A nanobody against a TetR regulator, replacement by replacement

The surface this nanobody covered was a patch of helices and an adjoining loop on a TetR regulatory protein from Nitrobacteraceae. It mixed hydrophobic side chains with polar and charged ones.

The target sequence was: MIAKSRRTRTASQTRQAKPARENRAADKRPALSGDRRQALISEAARLFGNKGYENTSMRDIAAAVGILPGSLYHHFSSKEELFVAVYSFAVSQSVDAVTAAIEPRSAPWIRLEAACIAHMQSLLDKSRFAAVLVSHLSVSGLPEQVVALRDSYEAVFKDLIAELPLPAGTDRRIFRLGLLGSMNWAITWYRPGGETPASIARKLLNAIRRD

The starting nanobody was: EVQLVESGGGLVQPGGSLRLSCAASGFIFEIYEMYWVRQAPGKGLEWVATIFAFDGVTYYVDSVKGRFTISRDNAKKSLYLQMNSLRAEDTAVYYCARLLPGGLFLTEENLGFLYRGQGTLVTVSS

This is the structural model for those sequences.
Amino acid sequence: MIAKSRRTRTASQTRQAKPARENRAADKRPALSGDRRQALISEAARLFGNKGYENTSMRDIAAAVGILPGSLYHHFSSKEELFVAVYSFAVSQSVDAVTAAIEPRSAPWIRLEAACIAHMQSLLDKSRFAAVLVSHLSVSGLPEQVVALRDSYEAVFKDLIAELPLPAGTDRRIFRLGLLGSMNWAITWYRPGGETPASIARKLLNAIRRD
Amino acid sequence: EVQLVESGGGLVQPGGSLRLSCAASGFIFEIYEMYWVRQAPGKGLEWVATIFAFDGVTYYVDSVKGRFTISRDNAKKSLYLQMNSLRAEDTAVYYCARLLPGGLFLTEENLGFLYRGQGTLVTVSS
């Protein structure tokens, strides 16, 4: 009974910055109905992002949250069902981050750059929460709802690229796929401590930019 | 911009029914968990119900279980609350709500930090 919590759970918005797993027992945020499910989803997102879908078991997730595997099955009947919930949450968090980054901007290239920076910061964050979005290759025959969620996130970039003053004949679909593909591939080679995610995003975008 | 517009409130006798509606715009409605929260006269906000985005799983505060039903229509970008067997204690302004960016789940501490509309008044009175 270690990270349980919960039996329990959670005290103010800034207290989420305290060190994980070394929690003081005094944290007693009242648990609202459904908050246990969301806590499981957020921890599963971290594990799927760090270890990959195939390498993460329901036992691993239960252990990380400090509950028995049987208790996890009361919330989710399978790893696939849990992954879909995690994917949905990852999409909503990523859309929020990108939308917040572009909201104060008006020039099309500056808006796209801000979106690329937010995307890269989310993707390469230590929590690995958004890395789930690029792990779809490990879930064969993706449910229709997962495809729709992915399309919703990609549509944000589609709309930004539609605003660009690109040369006649530019294939905007290929532009988008190339940009996202190059950014997403960074999860395979990025090392913390060197160049920042923001700098990488700028350089990738500048490499394909045409005025 | 996130916009939520509640409607369907009114005056009803104890034991009566009302259906609240919420029209959502300015965000991709179908990817977000949605909530109903309420504020009784002179009281703080209280969570009432949750509906999750993908699987439509629902949760309710104990005082409304079996009487209230939360639902959503993603095609219409709409959230609903069917309220049956209403009691005087259900008198409140009802708000349709979504978490602000960065929120993981609804807590007592973040009830004041939600996207929500202007609310719709439900009065249950003889």

Residues are numbered sequentially along each chain, not by an antibody scheme. Every structure and outcome here was a computed prediction, and none was measured in a lab. A script made each variant from the template, meaning the best design so far, and each was compared with that template.

In the starting model, the nanobody's CDR1 lay against the target helix carrying Ser92, Val95 and Asp96. CDR2 gathered around target Arg37, while CDR3 stretched from the target loop near Leu32 across to Asp96.

The first variant combined Glu30→Ser and Tyr32→His in CDR1 with Gly103→Ile in CDR3. It was predicted to destabilize the complex severely and could not be placed reliably on the target. Binder Tyr32 had rested against target Ser92 and Asp96, hydrogen bonding to the latter, and a shorter histidine might not reach as well. The backbone of Gly103 had bonded to target Gln93, while Glu30 had no consistent partner. No single replacement could be blamed.

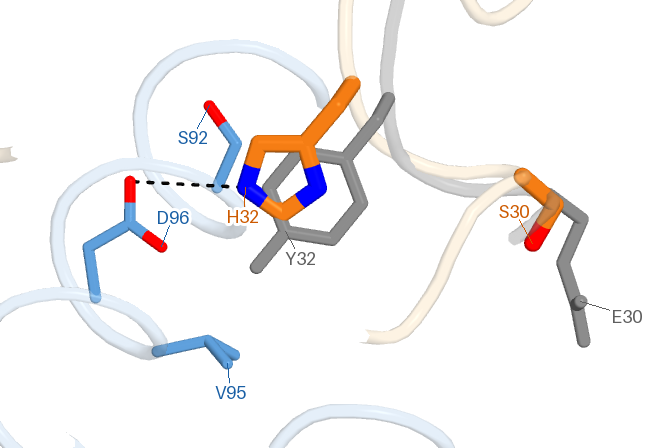
Tyr32→His and Glu30→Ser near target Ser92, Val95 and Asp96, with old side chains in gray, new ones in orange and target residues in blue. Here and below, any dashes link polar atoms that lie close in one sampled model; only those that persist from model to model count as bonds in the text.

Phe52→Tyr in CDR2 came next, with Leu104→Glu and Leu106→Ile in CDR3. Together they were predicted to stabilize the complex. Tyr52 kept the ring's contacts with target Arg37 and Gln38, and its hydroxyl added a hydrogen bond to the Gln38 backbone. Glu104 lay against target Phe89, as leucine had, but also formed a salt bridge with target Arg46. Where Leu106 had only grazed target Leu32 and Gln38, Ile106 settled against Leu32 and Asp35, bonding to Asp35 through its backbone. The nanobody shifted as well, and any of these gains could have contributed. This variant became the template.

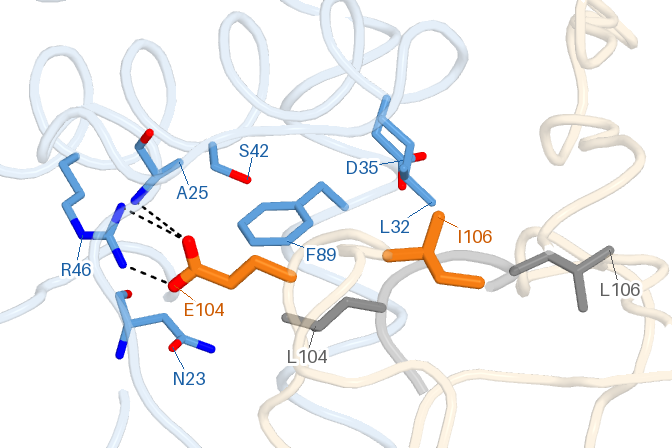
Leu104→Glu and Leu106→Ile, with target residues including Leu32, Asp35, Arg46 and Phe89.

Pairing Asp55→Gly in CDR2 with Phe105→Asn in CDR3 was predicted to destabilize the complex greatly, leaving no dependable binding arrangement. Glycine removed the carboxylate that had formed a salt bridge with target Arg37. Asparagine put a small polar group where a ring had covered target Ala31, Asp35 and Gln38. Either loss could have been costly.

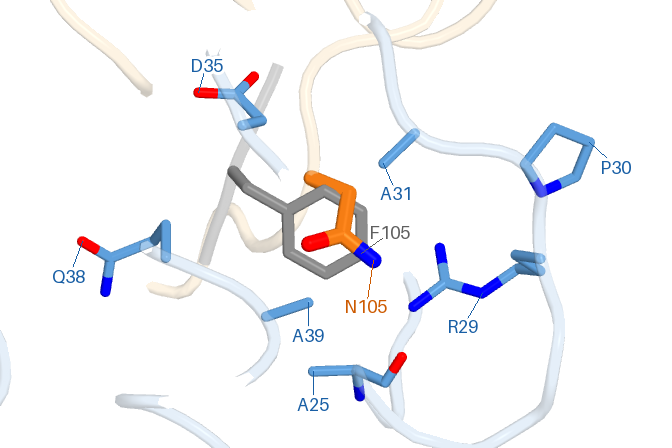
Phe105→Asn overlaid on the template's pose, near target Ala31, Asp35, Gln38 and Ala39.

With Val57→Pro in CDR2 and Gly112→Glu in CDR3, the prediction was a strongly destabilized complex of uncertain geometry. Val57 had leaned on target Arg37, whereas Gly112 had made no lasting contact. Proline restricts the backbone and glycine allows it unusual shapes, so either replacement may have disturbed the nanobody's own conformation.

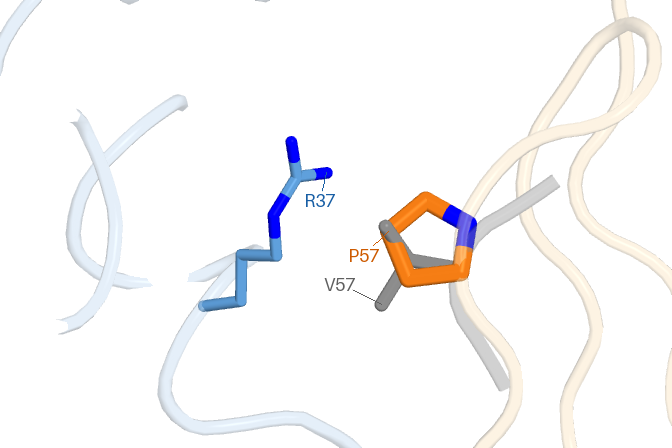
Val57→Pro superimposed on the template's pose, beside target Arg37.

Another variant carried Tyr32→Asn in CDR1 with Leu100→Arg and Tyr115→Phe in CDR3. It was predicted to destabilize the complex sharply, and its position on the target was unresolved. Asparagine lacked the ring and reach that Tyr32 had used against target Ser92 and Asp96. Arginine brought a charge to where Leu100 had touched target Pro19, while Tyr115 had no regular partner. Suspicion fell again on losing Tyr32, though that change was not isolated.

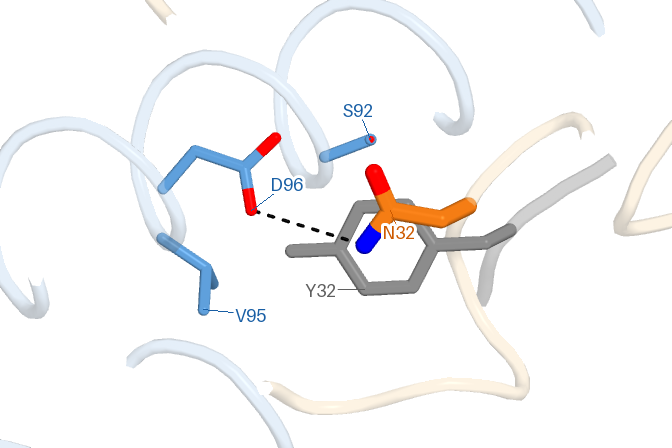
Tyr32→Asn beside target Ser92, Val95 and Asp96.

Glu33→Ser in CDR1 and Phe113→Arg in CDR3 were jointly predicted to stabilize the complex. The contacts did not explain why. Glu33 had only brushed target Gln38, and Ser33 made no consistent contact, nor did either residue at binder position 113. The nanobody moved, and its Pro101 lost a contact with target Ile2. Both replacements were carried into the template.

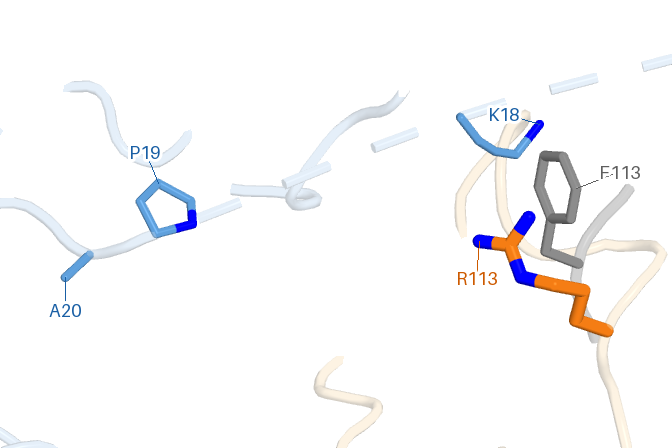
Phe113→Arg with target Lys18, Pro19 and Ala20.

On its own, Ile31→Asn in CDR1 was predicted to destabilize the complex severely. Ile31 had sat against target Ser92 and Val95, and without it no trustworthy placement emerged. Asparagine is similar in size but polar, which suggested that this part of the helix favored a hydrophobic partner.

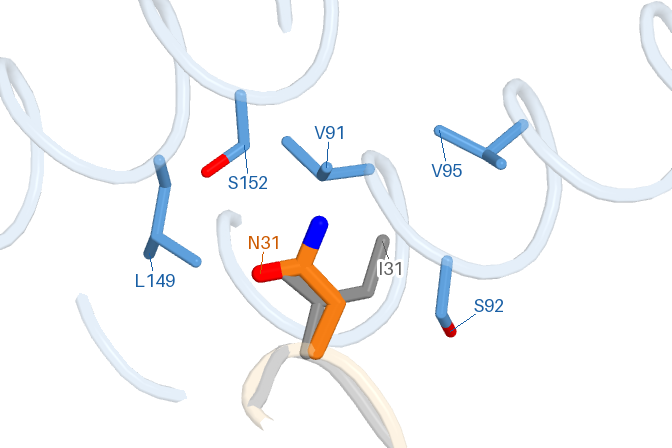
Ile31→Asn laid over the template's pose, among target Val91, Ser92, Val95, Leu149 and Ser152.

Two CDR3 replacements, Arg98→Asp and Glu109→Asp, produced a large predicted destabilization and no reliable model of the complex. Arg98 had formed a salt bridge with target Asp96, so reversing its charge plausibly turned attraction into repulsion. That seemed the likelier cause, although shortening Glu109, which had touched target Ile2, might also have mattered.

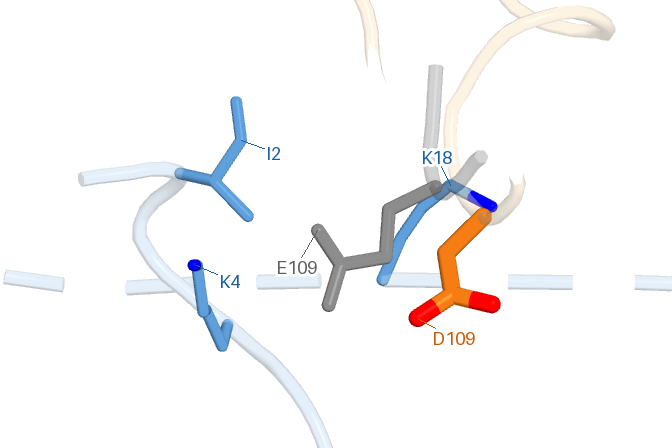
Glu109→Asp overlaid on the template's pose, with target Ile2, Lys4 and Lys18.

Tyr32→Arg, made alone in CDR1, was predicted to destabilize the complex greatly. Yet its contacts looked attractive. Arginine still lay against target Ser92, bonded to that residue's backbone and replaced tyrosine's hydrogen bond to Asp96 with a salt bridge. As the nanobody shifted, its Glu104 also paired with target Arg128. What disappeared was the ring resting on Asp96. Tyrosine's broad, flat shape may have mattered more than added charge, a reading that also fit the histidine and asparagine variants.

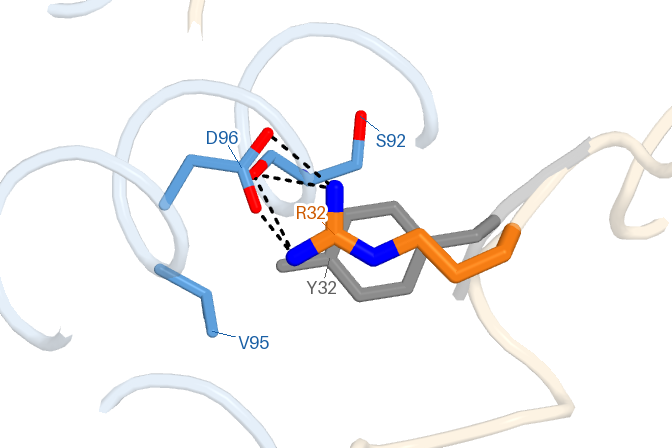
Tyr32→Arg next to target Ser92, Val95 and Asp96.

The combination of Asp55→Glu in CDR2 and Glu108→Trp in CDR3 was predicted to destabilize the complex. Glu55 kept the salt bridge to target Arg37 but sat near the like charge of target Glu81. Trp108 gave up glutamate's contact with target Leu32 to lie against Arg29 and bond to the Pro30 backbone. In the altered pose, binder Phe105 gained target Asp35 while binder Val57 lost Arg37. Repulsion and lost packing may have outweighed the gains.

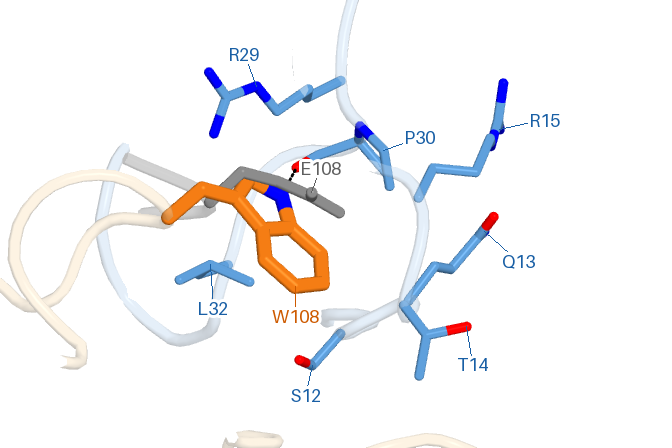
Glu108→Trp with target residues including Arg29, Pro30 and Leu32.

Glu104→Gln, Phe105→Trp and Arg113→Trp, all in CDR3, were predicted as a group to destabilize the complex. In the template, Glu104 had hydrogen bonded to target Ser42 and, through its backbone, to Gln38, while nestling against Phe89 and Phe129. Gln104 made only glancing contacts. Trp105 kept target Gln38 and traded Ala31 for Asp35, Ala39 and Ser42, and Trp113 reached target Thr14. The nanobody moved, bringing its Leu100 to target Arg9 and its Ile106 backbone to Asp35. These additions apparently did not offset the loosening at position 104, which could have reflected either the lost charge or the bulkier neighbor.

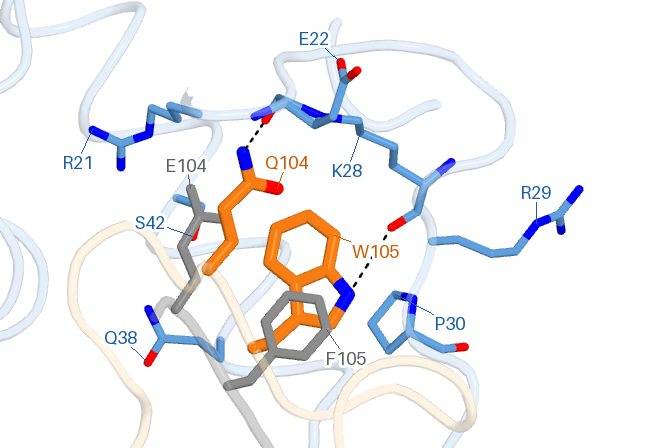
Phe105→Trp and Glu104→Gln, with target residues including Arg29, Pro30, Gln38 and Ser42.

The single CDR2 replacement Tyr52→Asn was predicted to destabilize the complex strongly, leaving the binding mode undefined. Tyr52 had covered target Arg37, Gln38 and Ile41 while bonding to the Gln38 backbone. Asparagine can form hydrogen bonds too, but it was probably too short to reach that backbone or fill the ring's space.

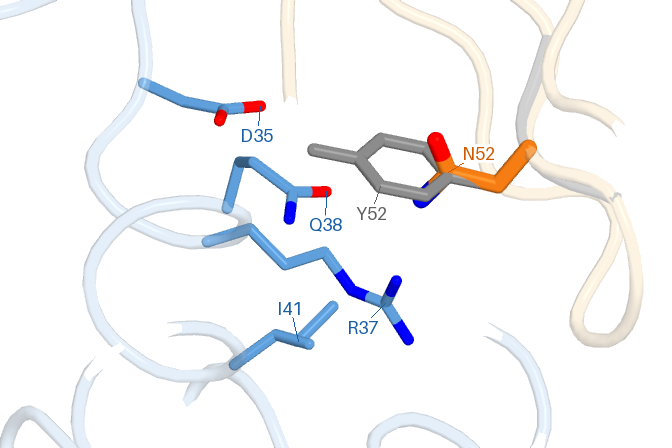
Tyr52→Asn superimposed on the template's pose, near target Asp35, Arg37, Gln38 and Ile41.

Tyr52→Phe and Glu104→Leu restored two starting residues and were predicted to destabilize the complex. Phe52 held only target Arg37, losing Gln38 and Ile41, and Leu104 held only target Phe89. The nanobody shifted, putting its Tyr59 against target Ser33 and its Asp55 near the like charge of target Glu81. This supported the value of Tyr52 and Glu104 as a pair, perhaps through their polar bonds, without separating their contributions.

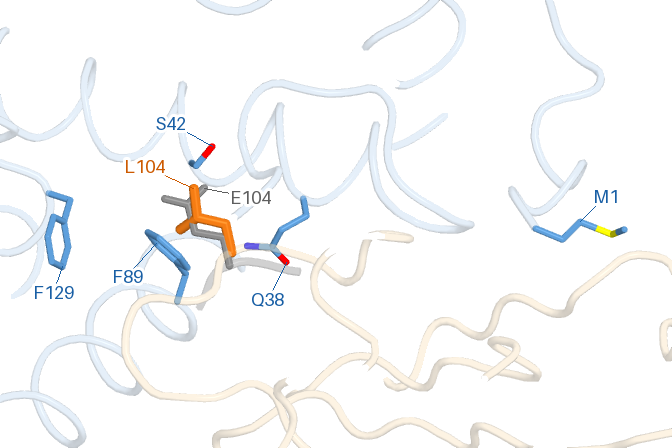
Glu104→Leu with target residues including Gln38, Ser42, Phe89 and Phe129.

For Pro101→Leu in CDR3, the prediction was a destabilized complex. Proline had rested on target Asp96, which leucine hardly reached. In the shifted pose, the backbone of binder Gly102 gained a bond to Asp96, but Gly103 lost its bond to target Gln93, and Glu104 lost target Ser42 and Phe89. Proline's rigidity had probably helped hold its neighbors in place.

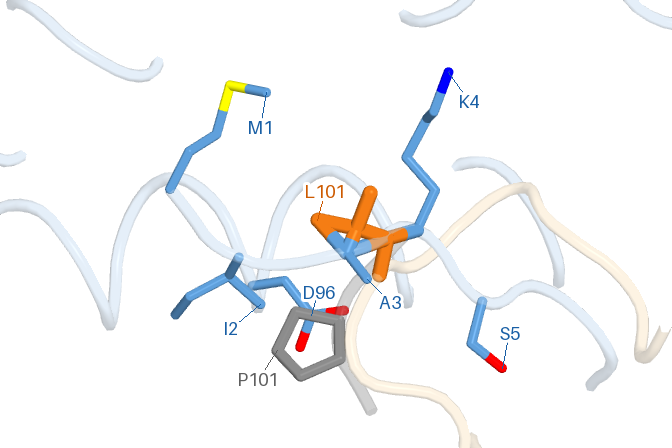
Pro101→Leu with target Asp96 and the stretch from Met1 to Ser5.

A variant joining Phe54→Met in CDR2 to Glu109→Pro in CDR3 was predicted to destabilize the complex severely, and where it sat on the target remained uncertain. Binder Phe54 had rested against target Val84, and binder Glu109 against target Ile2. Methionine is also hydrophobic, but its flexible chain may have been a poor substitute for a flat ring, while proline could have bent CDR3 out of shape. The two effects could not be told apart.

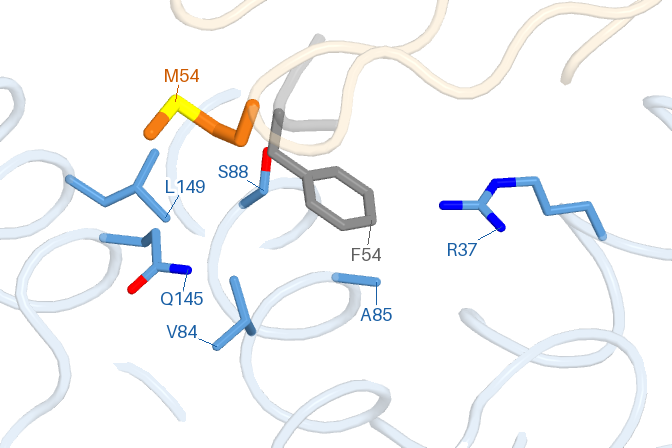
Phe54→Met with target residues including Val84, Ser88, Gln145 and Leu149.

Gly103→Ile, this time alone in CDR3, was predicted to stabilize the complex. Ile103 made the same backbone bond to target Gln93 as glycine had, so the gains seemed to lie elsewhere. With the nanobody repositioned, its Tyr35 touched and hydrogen bonded to target Asp35, and its Phe105 reached target Ala39. The branched residue may have steered the loop into a better fit. It joined the template, and its result suggested that the first variant had suffered from its CDR1 replacements or from the combination.

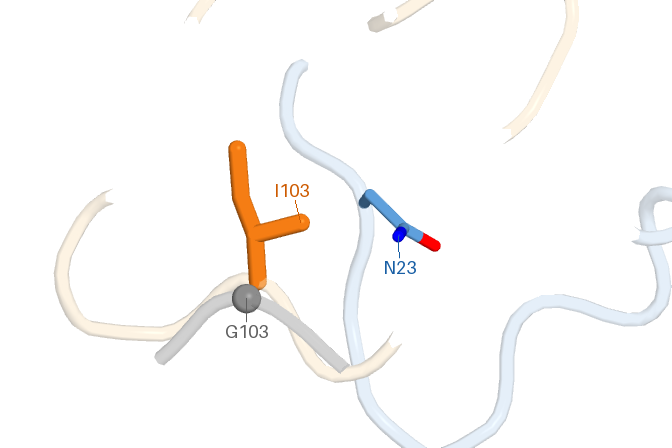
Gly103→Ile with target Asn23.

That template was the best design overall, with a confidently modelled interface and a complex predicted to be far more stable than the starting one. It carried Glu33→Ser, Phe52→Tyr, Gly103→Ile, Leu104→Glu, Leu106→Ile and Phe113→Arg.

Its sequence was: EVQLVESGGGLVQPGGSLRLSCAASGFIFEIYSMYWVRQAPGKGLEWVATIYAFDGVTYYVDSVKGRFTISRDNAKKSLYLQMNSLRAEDTAVYYCARLLPGIEFITEENLGRLYRGQGTLVTVSS

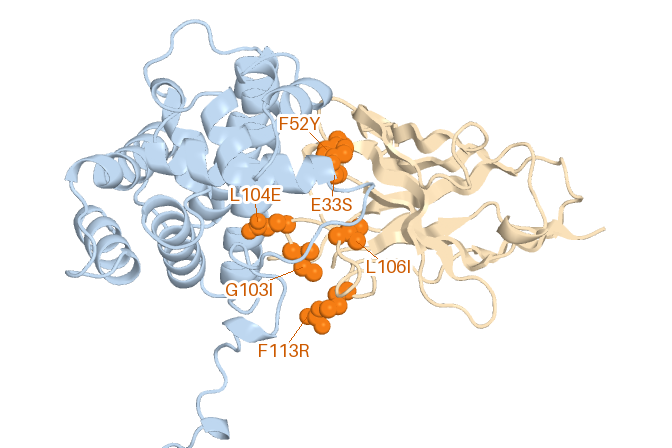
The whole final complex, with the target in pale blue, the nanobody in pale orange and side chains that differ from the start as orange spheres.

Along the target helix from Ser92 to Asp96, the predictions favored a hydrophobic residue at binder position 31, tyrosine at 32 and proline at 101, with isoleucine preferred to glycine at 103. Against target Arg37, Gln38 and Ile41, they favored tyrosine at binder position 52, offering both a ring and a hydrogen bond. Evidence from combined replacements was less direct. It supported binder Phe54 against target Val84, binder Glu104 near target Ser42, Arg46 and Phe89, and binder Phe105 and Ile106 along the target stretch from Ala31 to Ser42. It also supported keeping the salt bridges from binder Arg98 to target Asp96 and from binder Asp55 to target Arg37.

The predictions disfavored swapping the binder's interface rings or Ile31 for small polar side chains, and probably also bringing acidic groups toward target Asp96 or Glu81. Neither extra salt bridges nor bulkier side chains guaranteed a gain. The modelled target favored polar bonds added where the existing packing stayed intact.